Designing a minibinder against an interleukin family protein

A tryptophan lies in the middle of a helical face of this target, an interleukin family protein from a laurasiatherian mammal. Aliphatic side chains surround its broad indole ring, with polar and charged groups beyond them. The binder is a 64-residue minibinder that lays two helices across this surface.

Target sequence: MRSGLLFVTLSLAIAKLQQSSFAQSCYPRGTLSQAVDILYVKATWLKATIPEDRIKNIRLLKKKTKKLFMKNCRFQEQLLSFFMEDVFGQLQLQVCKEIDFVEDFHSLRQKLSRCISCVSSAREMKSITRLKRTFYEQIGNKGIYKAISELDILLSWIKQFLESIK

Starting binder sequence: MKKKSKKSKKSSSKKKKFNKKKKEMEKVFNKVLKRNGGKWTDQQKKELEDAYKKMVKILKKKLQ

This is the structural model for those sequences.
């Protein structure tokens, strides 16, 4: 009966140690935050190159999901995976390649994994399923353009998360 | 007779849109450079400046 409680207690201790270790070993405070700022600037530049008619009238990253991003490490992991796998995995935009955005984002995601102390889970969250449905239901490559146009929102959420764990 | 008149009017409108977007990009760049007390390495500044130049060229092609 108490084996499950001990496992949960140990898992919480490991997550706490990883979070504390990530707070000190999340790289120096300025370095990781500066990496986010660089990507944020690049994301706003990418957004400037996308015609407005490709990005208005839908929103993938809603205010409701921001709260989930700040509190839920599974959502953080799955949202970052969505951008890496579903958006950048199908990306054909030369502009992203020319400024190394995907490579820099991948590097940031790897560094963030030390600040996001989640045990991996195969089950997709309903919030991610709804976001993917909205993304894939867009005609042509409008979903990709919209996701790229919201990278500045994502990066601002990452910045705020990093500030909250200090 | 000439595309010149039509091109000049279209070119002026596209140039104005390009300049507006370029200024917006500069504003974000400068605002971020002021963050963290301006503690950016020369390498970070150079990489961002190089990316900015590439983005300006791409923006110019799309609007010109």
């Amino acid at each position: 009966m108490r084996s499950g409680l001990l496992f949960v207690t140990l898992s919480l201790a490991i997550a706490k140690l990883q979070q504390s270790s990530f707070a000190q070993s999340c790289y120096p405070r300025g370095t990781l935050s500066q990496a986010v700022d660089i990507l944020y600037v690049k994301a706003t530049w990418l957004k400037a190159t996308i015609p407005e008619d490709r990005i208005k009238n839908i929103r993938l990253l809603k205010k409701k999901t921001k709260k989930l991003f700040m509190k839920n490490c599974r959502f953080q992991e799955q949202l970052l995976s969505f951008f890496m796998e579903d958006v950048f995995g199908q990306l054909q935009l030369q502009v992203c390649k020319e400024i190394d955005f995907v490579e820099d984002f991948h590097s940031l995601r790897q560094k963030l994994s030390r600040c996001i102390s989640c045990v991996s889970s195969a089950r997709e969250m309903k919030s991610i399923t709804r976001l993917k449905r909205t993304f894939y239901e867009q005609i042509g490559n409008k979903g990709i353009y919209k996701a790229i146009s919201e990278l500045d929102i994502l990066l601002s959420w990452i910045k705020q998360f990093l500030e909250s764990i200090k | 007779m000439k595309k010149k008149s039509k091109k000049s009017k279209k070119s002026s409108s596209k140039k104005k849109k390009f300049n507006k977007k370029k200024k917006e990009m500069e504003k974000v760049f400068n605002k971020v450079l002021k963050r963290n007390g301006g503690k950016w390495t020369d390498q970070q500044k150079k990489e961002l400046e190089d990316a900015y130049k590439k983005m300006v060229k791409i923006l110019k092609k799309k609007l010109q």

All structures and outcomes here come from computation, and none has been measured. Each round adds mutations to the best binder so far, called the reference, and is judged against it. Mutations always refer to the binder.

The first round combines Lys21Arg, Lys39Arg, Ile58Tyr and Leu59Phe. The lysines hydrogen-bond to the target at Ala48 and Gln34, Ile58 rests on target Val95, and Leu59 grazes target Ala48 and Thr49. The model estimates that these mutations diminish binding, and they are set aside. Both arginines preserve the hydrogen bonds, and both new rings reach target Thr49, but binder Met25, Leu48 and Lys62 each lose a contact. The added bulk may disturb the neighboring packing.

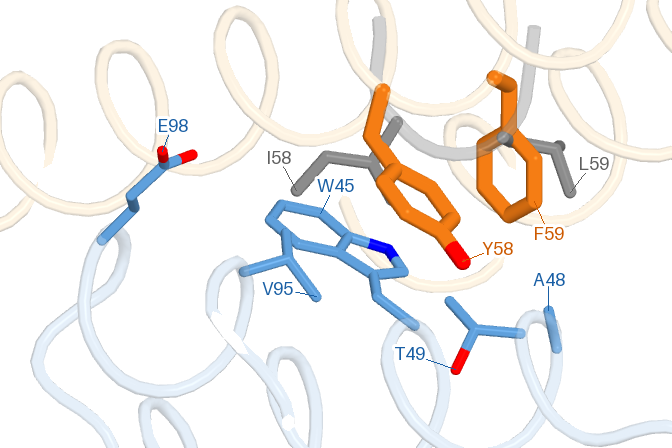
Ile58Tyr and Leu59Phe near target Trp45, Ala48, Thr49 and Val95, with old side chains in gray, new ones in orange and target residues in blue. The close-ups each come from a single predicted structure, whose polar contacts are dashed; the text follows the consensus of the predictions, so the two can differ.

Next come Trp40Phe and Gln44Glu. Trp40, in the loop between the binder's helices, covers target Gln34, Asp37 and Ile38, while Gln44 bonds to that glutamine and touches the isoleucine. Adding this pair should make predicted binding no different, so the reference stands. Phe40 covers the same residues, suggesting that a smaller ring suffices. Glu44 loses the hydrogen bond, while binder Asn36 gains one to target Asp37.

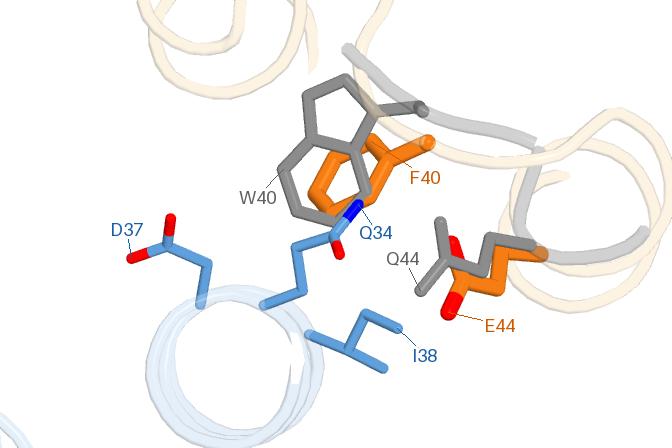
Trp40Phe and Gln44Glu beside target Gln34, Asp37 and Ile38.

Arg35Lys and Ile58Ala follow. Arg35 forms a salt bridge with target Asp37, close to the like charge of target Lys159, and Ile58 lies against target Val95. If both mutations are made, the binder is predicted to bind about equally well, and neither is kept. Lys35 loses the salt bridge, and Ala58 still reaches the valine. Neither the bridge nor a large side chain at 58 appears essential.

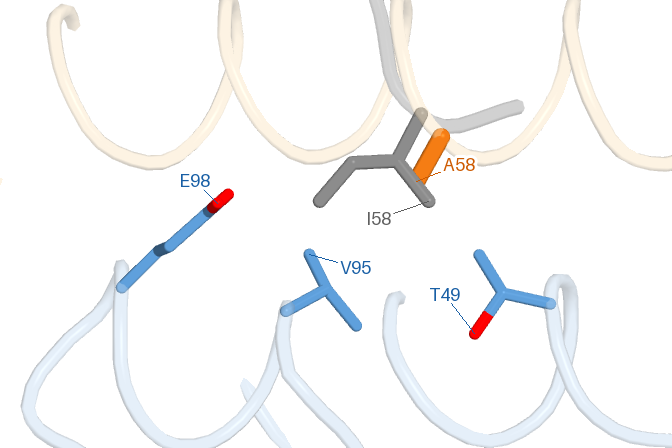
Ile58Ala near target Thr49, Val95 and Glu98.

The fourth round brings Arg35Tyr, Trp40Asn, Leu48Trp and Tyr52Ala. Besides the salt bridge and the loop tryptophan, this alters Leu48, which contacts target Ile38, Lys42 and Trp45, and Tyr52, which leans on target Trp45. After these mutations, the binder is expected to bind far more loosely, and the variant is dropped. The model cannot place it reliably. Removing two aromatic rings while crowding a larger one into position 48 could plausibly undo the interface, but the effects cannot be separated.

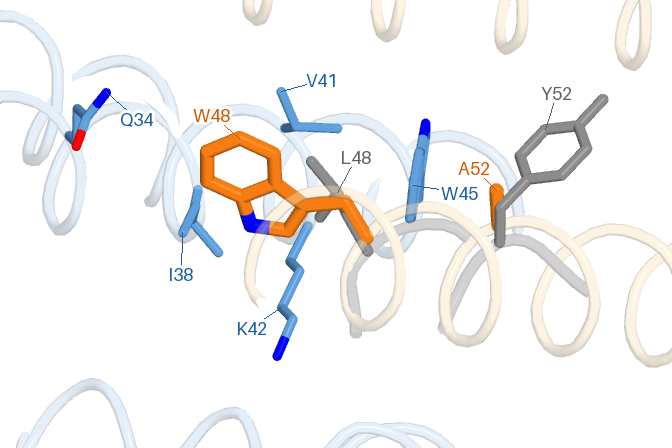
Leu48Trp and Tyr52Ala, laid onto the reference pose, near target Ile38, Val41, Lys42 and Trp45.

Phe29Leu and Ala51Gln alter one residue on each helix. Phe29 sits against target Trp45, and Ala51 against target Ile99. Given this pair, the model expects improved binding, and the variant becomes the reference. Leu29 touches target Val41 as well as Trp45. Gln51, whose amide can both donate and accept hydrogen bonds, reaches target Lys42, Asp100 and the backbone of Ile99. Either the new packing or these bonds could account for the gain.

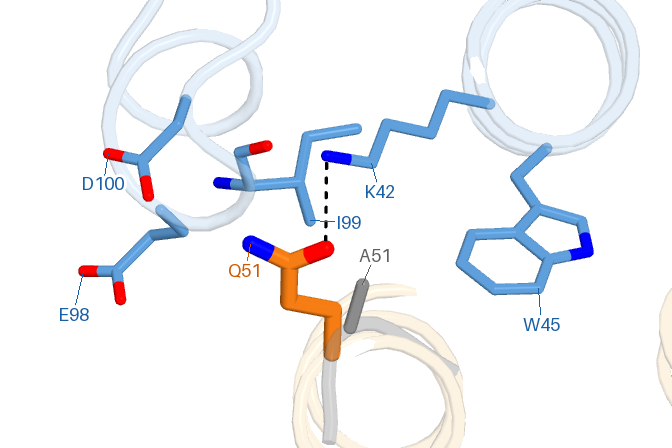
Ala51Gln among target Lys42, Ile99 and Asp100.

The sixth round tries Arg35Lys, Lys39Leu, Leu48Asn and Leu59Phe. The original residues meet target Asp37, Gln34, Ile38 and Thr49, respectively. The model estimates that binding is greatly diminished, so the reference is retained. The binder settles in a different pose, with Asn48 at target Leu91 and Phe59 against target Lys132, Arg133 and Tyr136. Arg35Lys was tolerated earlier, so suspicion falls on the others, including the small polar amide that replaces a leucine on a hydrophobic patch.

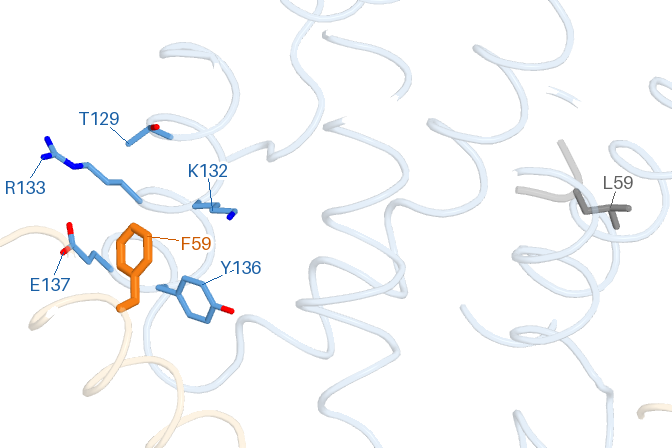
Leu59Phe, with the old binder laid onto the new pose, near target Lys132, Arg133 and Tyr136.

Asn36Tyr is then paired with Met55Ala. Asn36 only brushes target Ser33, Gln34 and Asp37, whereas Met55 nestles among target Trp45, Leu46, Val95 and Ile99. These mutations should leave modelled binding much the same, and they are not adopted. Tyr36 covers all three of its neighbors and hydrogen-bonds to the serine and aspartate, while Ala55 retains only the tryptophan contact. A gain at one position may be masking a loss at the other.

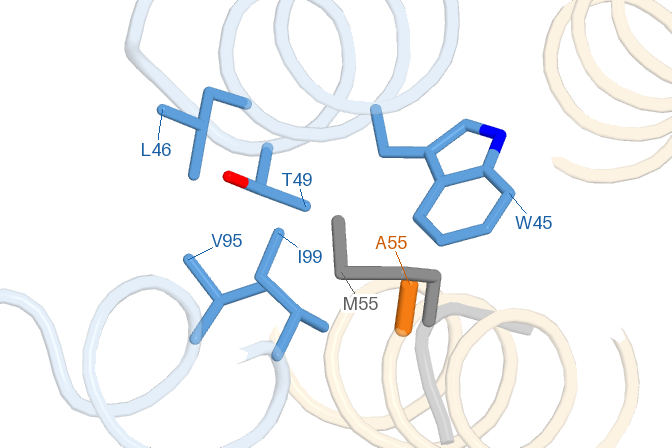
Met55Ala near target Trp45, Leu46, Val95 and Ile99.

The eighth round introduces Lys21Ala, Met25Ile, Gln51Leu and Tyr52Met. Lys21 bonds to the backbone of target Ala48, Met25 and Tyr52 contact target Trp45, and Gln51 holds its polar network. If these mutations are made, the binder is predicted to bind about as well, and the reference is unchanged. The pose shifts, and the hydrogen bonds from positions 21, 25 and 51 disappear. Leu51 lies against target Lys42 and Ile99. Binder Leu29 and Met52 no longer hold target Trp45, but binder Met55 and Ile58 make new contacts with it. Repacking seems able to replace those bonds.

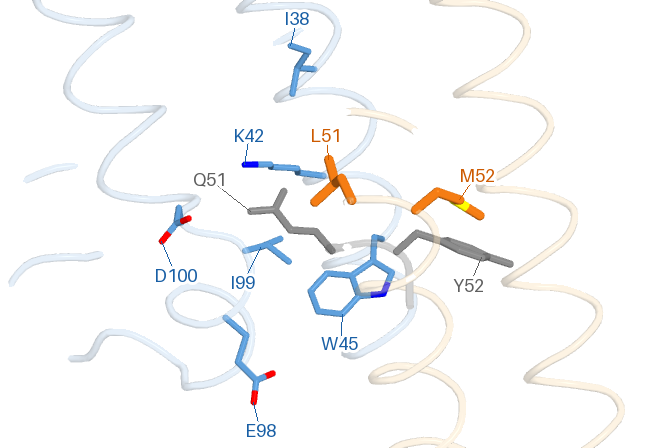
Gln51Leu and Tyr52Met near target Lys42, Trp45, Ile99 and Asp100.

Glu47Asp and Lys62Gln come next. Glu47 has no lasting contact with the target, and Lys62 touches target Thr49. With both in place, the binder is expected to bind as before, and neither is carried forward. Asp47 also stays clear, while Gln62 adds a hydrogen bond to the threonine's backbone. At the rim, such a bond may do little more than replace one to water.

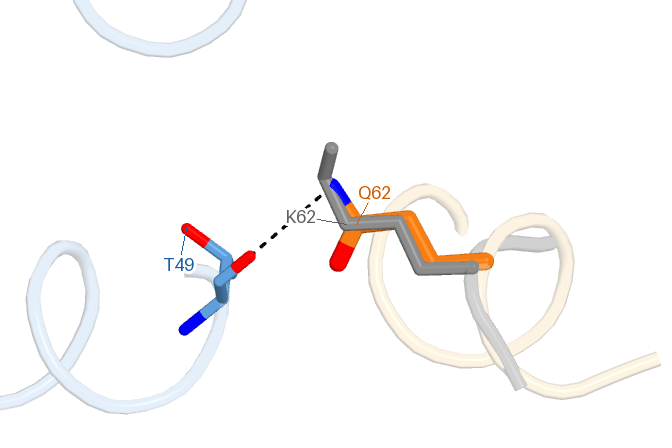
Lys62Gln beside target Thr49.

The tenth round makes Gln51Asp and Tyr52Phe, changing the glutamine that links target Lys42, Ile99 and Asp100 and the tyrosine on target Trp45. The model expects essentially unaltered binding, so the reference stays. Asp51 trades the hydrogen bonds for a salt bridge to the lysine and still touches the isoleucine. Phe52 keeps the tryptophan contact, suggesting that the tyrosine hydroxyl is dispensable.

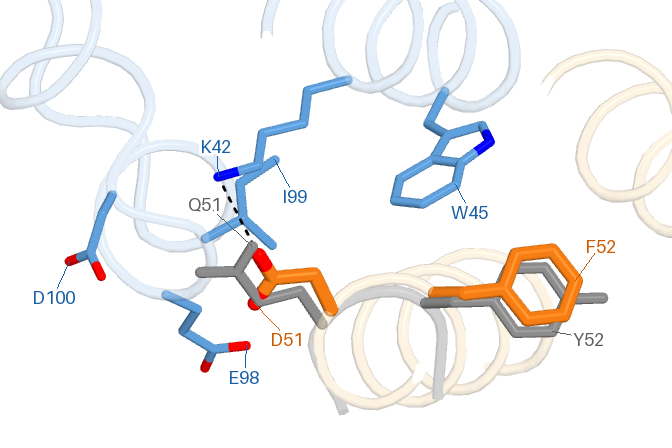
Gln51Asp and Tyr52Phe near target Lys42, Trp45, Ile99 and Asp100.

Lys6Ser, Asn36Tyr, Asp42Glu and Leu48Tyr are tested together. Binder Lys6 and Asp42 make no steady target contact, Asn36 skims the region around target Asp37, and Leu48 rests on target Ile38. The model estimates that this set boosts binding, and all four enter the reference. Tyr36 lies across target Gln34 and Asp37, hydrogen-bonding to the latter, and Tyr48 takes over the isoleucine contact. Since the other two still make no steady contact, the tyrosines are the likelier cause. Binder Met55 is intact this time, consistent with the earlier suggestion of offsetting effects.

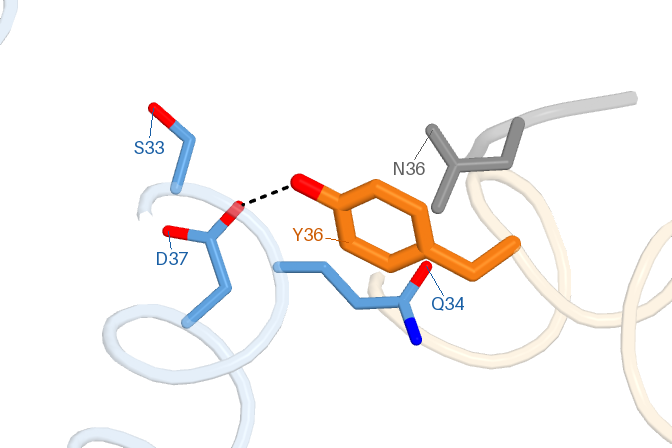
Asn36Tyr, with the old binder laid onto the new pose, beside target Ser33, Gln34 and Asp37.

The twelfth round applies Leu29Ser and Tyr36Leu, replacing the leucine on target Trp45 and the tyrosine on target Gln34 and Asp37. Adding them should make predicted binding much weaker, and they are discarded. Ser29 hydrogen-bonds to the tryptophan but offers little nonpolar surface. Leu36 touches only the glutamine and has no hydroxyl to offer the aspartate. Binder Lys21, Met25 and Val28 also lose contacts, so the first helix may be less well seated.

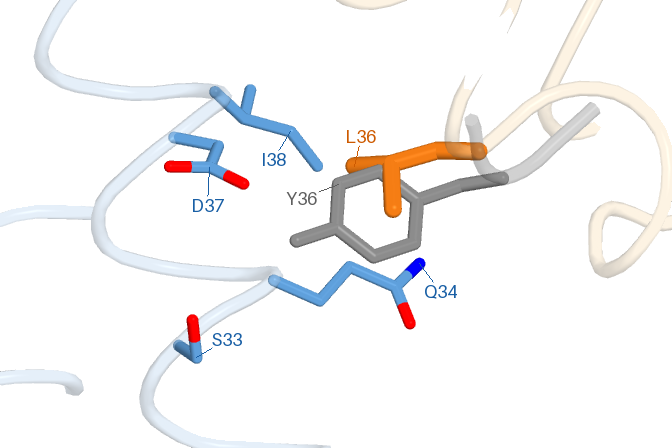
Tyr36Leu near target Gln34, Asp37 and Ile38.

Ser5Leu and Lys53Glu change two residues that have no persistent contact with the target. If they are made, the binder is predicted to bind equally well, and the reference is kept. Neither replacement engages the target, which probably explains why even a charge reversal is tolerated.

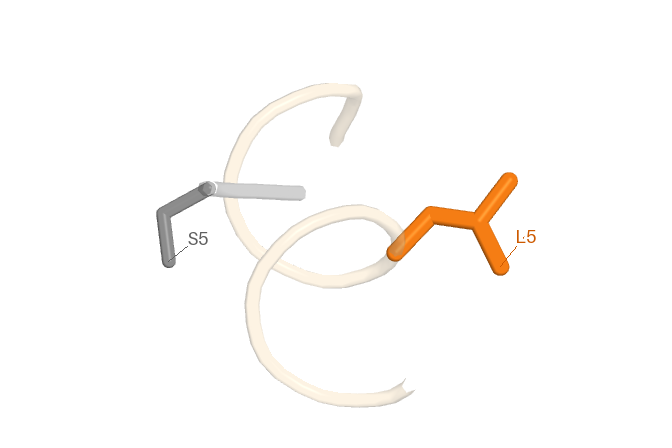
Ser5Leu, with the old binder laid onto the new pose and no target residue near enough to draw.

Val32Leu is combined with Gln43Glu. Val32 contacts target Asp37 and Val41, while Gln43 has no steady partner. After these mutations, the model expects binding much as before, and they are left out. Leu32 extends to target Ile38, and Glu43 stays off the interface. There seems to be room for the extra carbon, but little to gain from it.

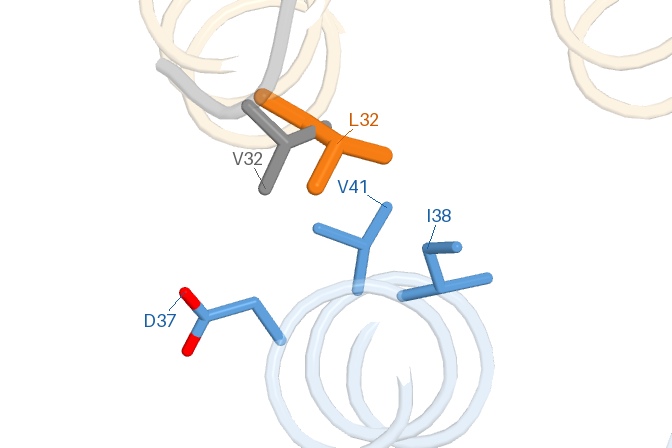
Val32Leu against target Asp37, Ile38 and Val41.

The fifteenth round makes Val28Ala and Tyr48Asp. Val28 sits on target Val41 and Thr44, and Tyr48 on target Ile38. Given these mutations, the model expects sharply diminished binding, so the reference holds. No dependable pose emerges. Both mutations remove nonpolar surface, and burying a carboxylate against isoleucine would be costly, though either could be responsible.

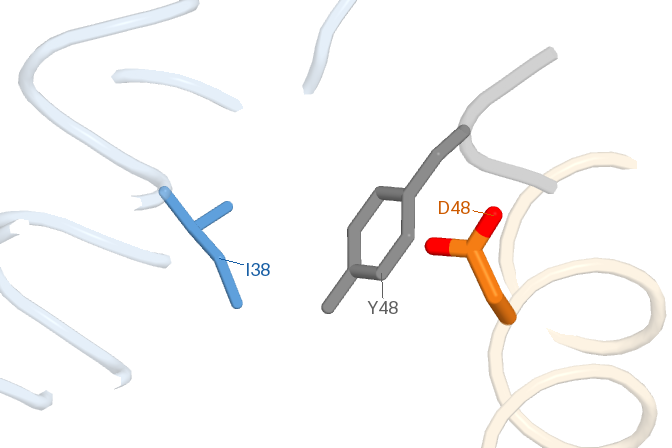
Tyr48Asp, laid onto the reference pose, beside target Ile38.

Trp40Tyr, Tyr48Phe, Tyr52Ile and Leu59Glu are tried next. Trp40 and Tyr48 share target Ile38, Tyr52 contacts target Trp45, and Leu59 contacts target Thr49. The model estimates that binding is greatly diminished, and the variant is rejected. The binder adopts another pose, with Tyr40 bonding to target Asp37 and both Phe48 and Ile52 touching target Val41. Glu59 lands on target Trp45, near the like charge of target Glu98. That charge may be unfavorable, but the contacts do not reveal what causes the move.

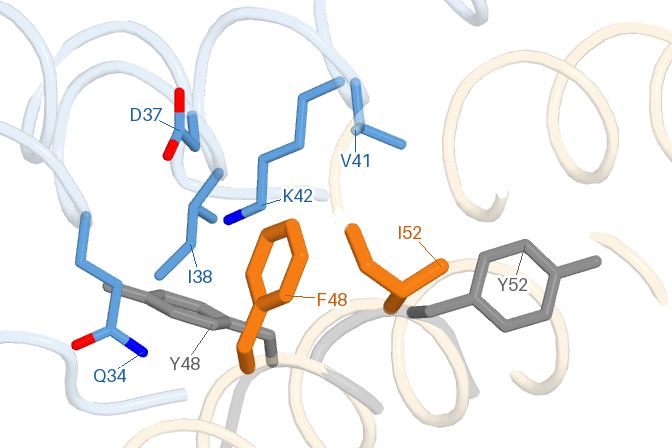
Tyr48Phe and Tyr52Ile, with the old binder laid onto the new pose, near target Asp37, Ile38 and Val41.

The best design is the reference from round eleven, carrying Lys6Ser, Phe29Leu, Asn36Tyr, Asp42Glu, Leu48Tyr and Ala51Gln. It is predicted to bind better than the starting binder, and its interface is modelled with confidence.

Final binder sequence: MKKKSSKSKKSSSKKKKFNKKKKEMEKVLNKVLKRYGGKWTEQQKKEYEDQYKKMVKILKKKLQ

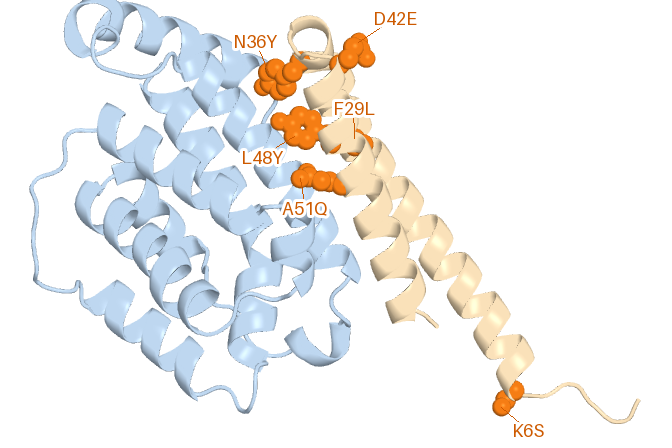
The final complex, with the target in pale blue, the binder in pale orange and side chains that differ from the start as orange spheres.

The predictions favor a binder that surrounds target Trp45 with hydrophobic side chains, here Met25, Leu29, Tyr52 and Met55, with Val28 and Val32 covering nearby target Val41. Target Ile38 is best served by leucine or tyrosine at binder position 48 and tryptophan or phenylalanine at 40. At the edges, the favored design places Tyr36 against target Gln34 and Asp37, and Gln51 between target Lys42 and Asp100. Position 51 also accepts leucine or aspartate, so covering target Ile99 may matter more than any particular bond.

The predictions argue against small polar or charged residues at binder positions 29, 40 and 48, alanine at 28, alanine or isoleucine at 52, and phenylalanine or glutamate at 59. Each warning comes from mutations made in combination and remains tentative. Changes away from the interface and extra contacts at its rim often bring little predicted benefit, so preserving the hydrophobic center comes first.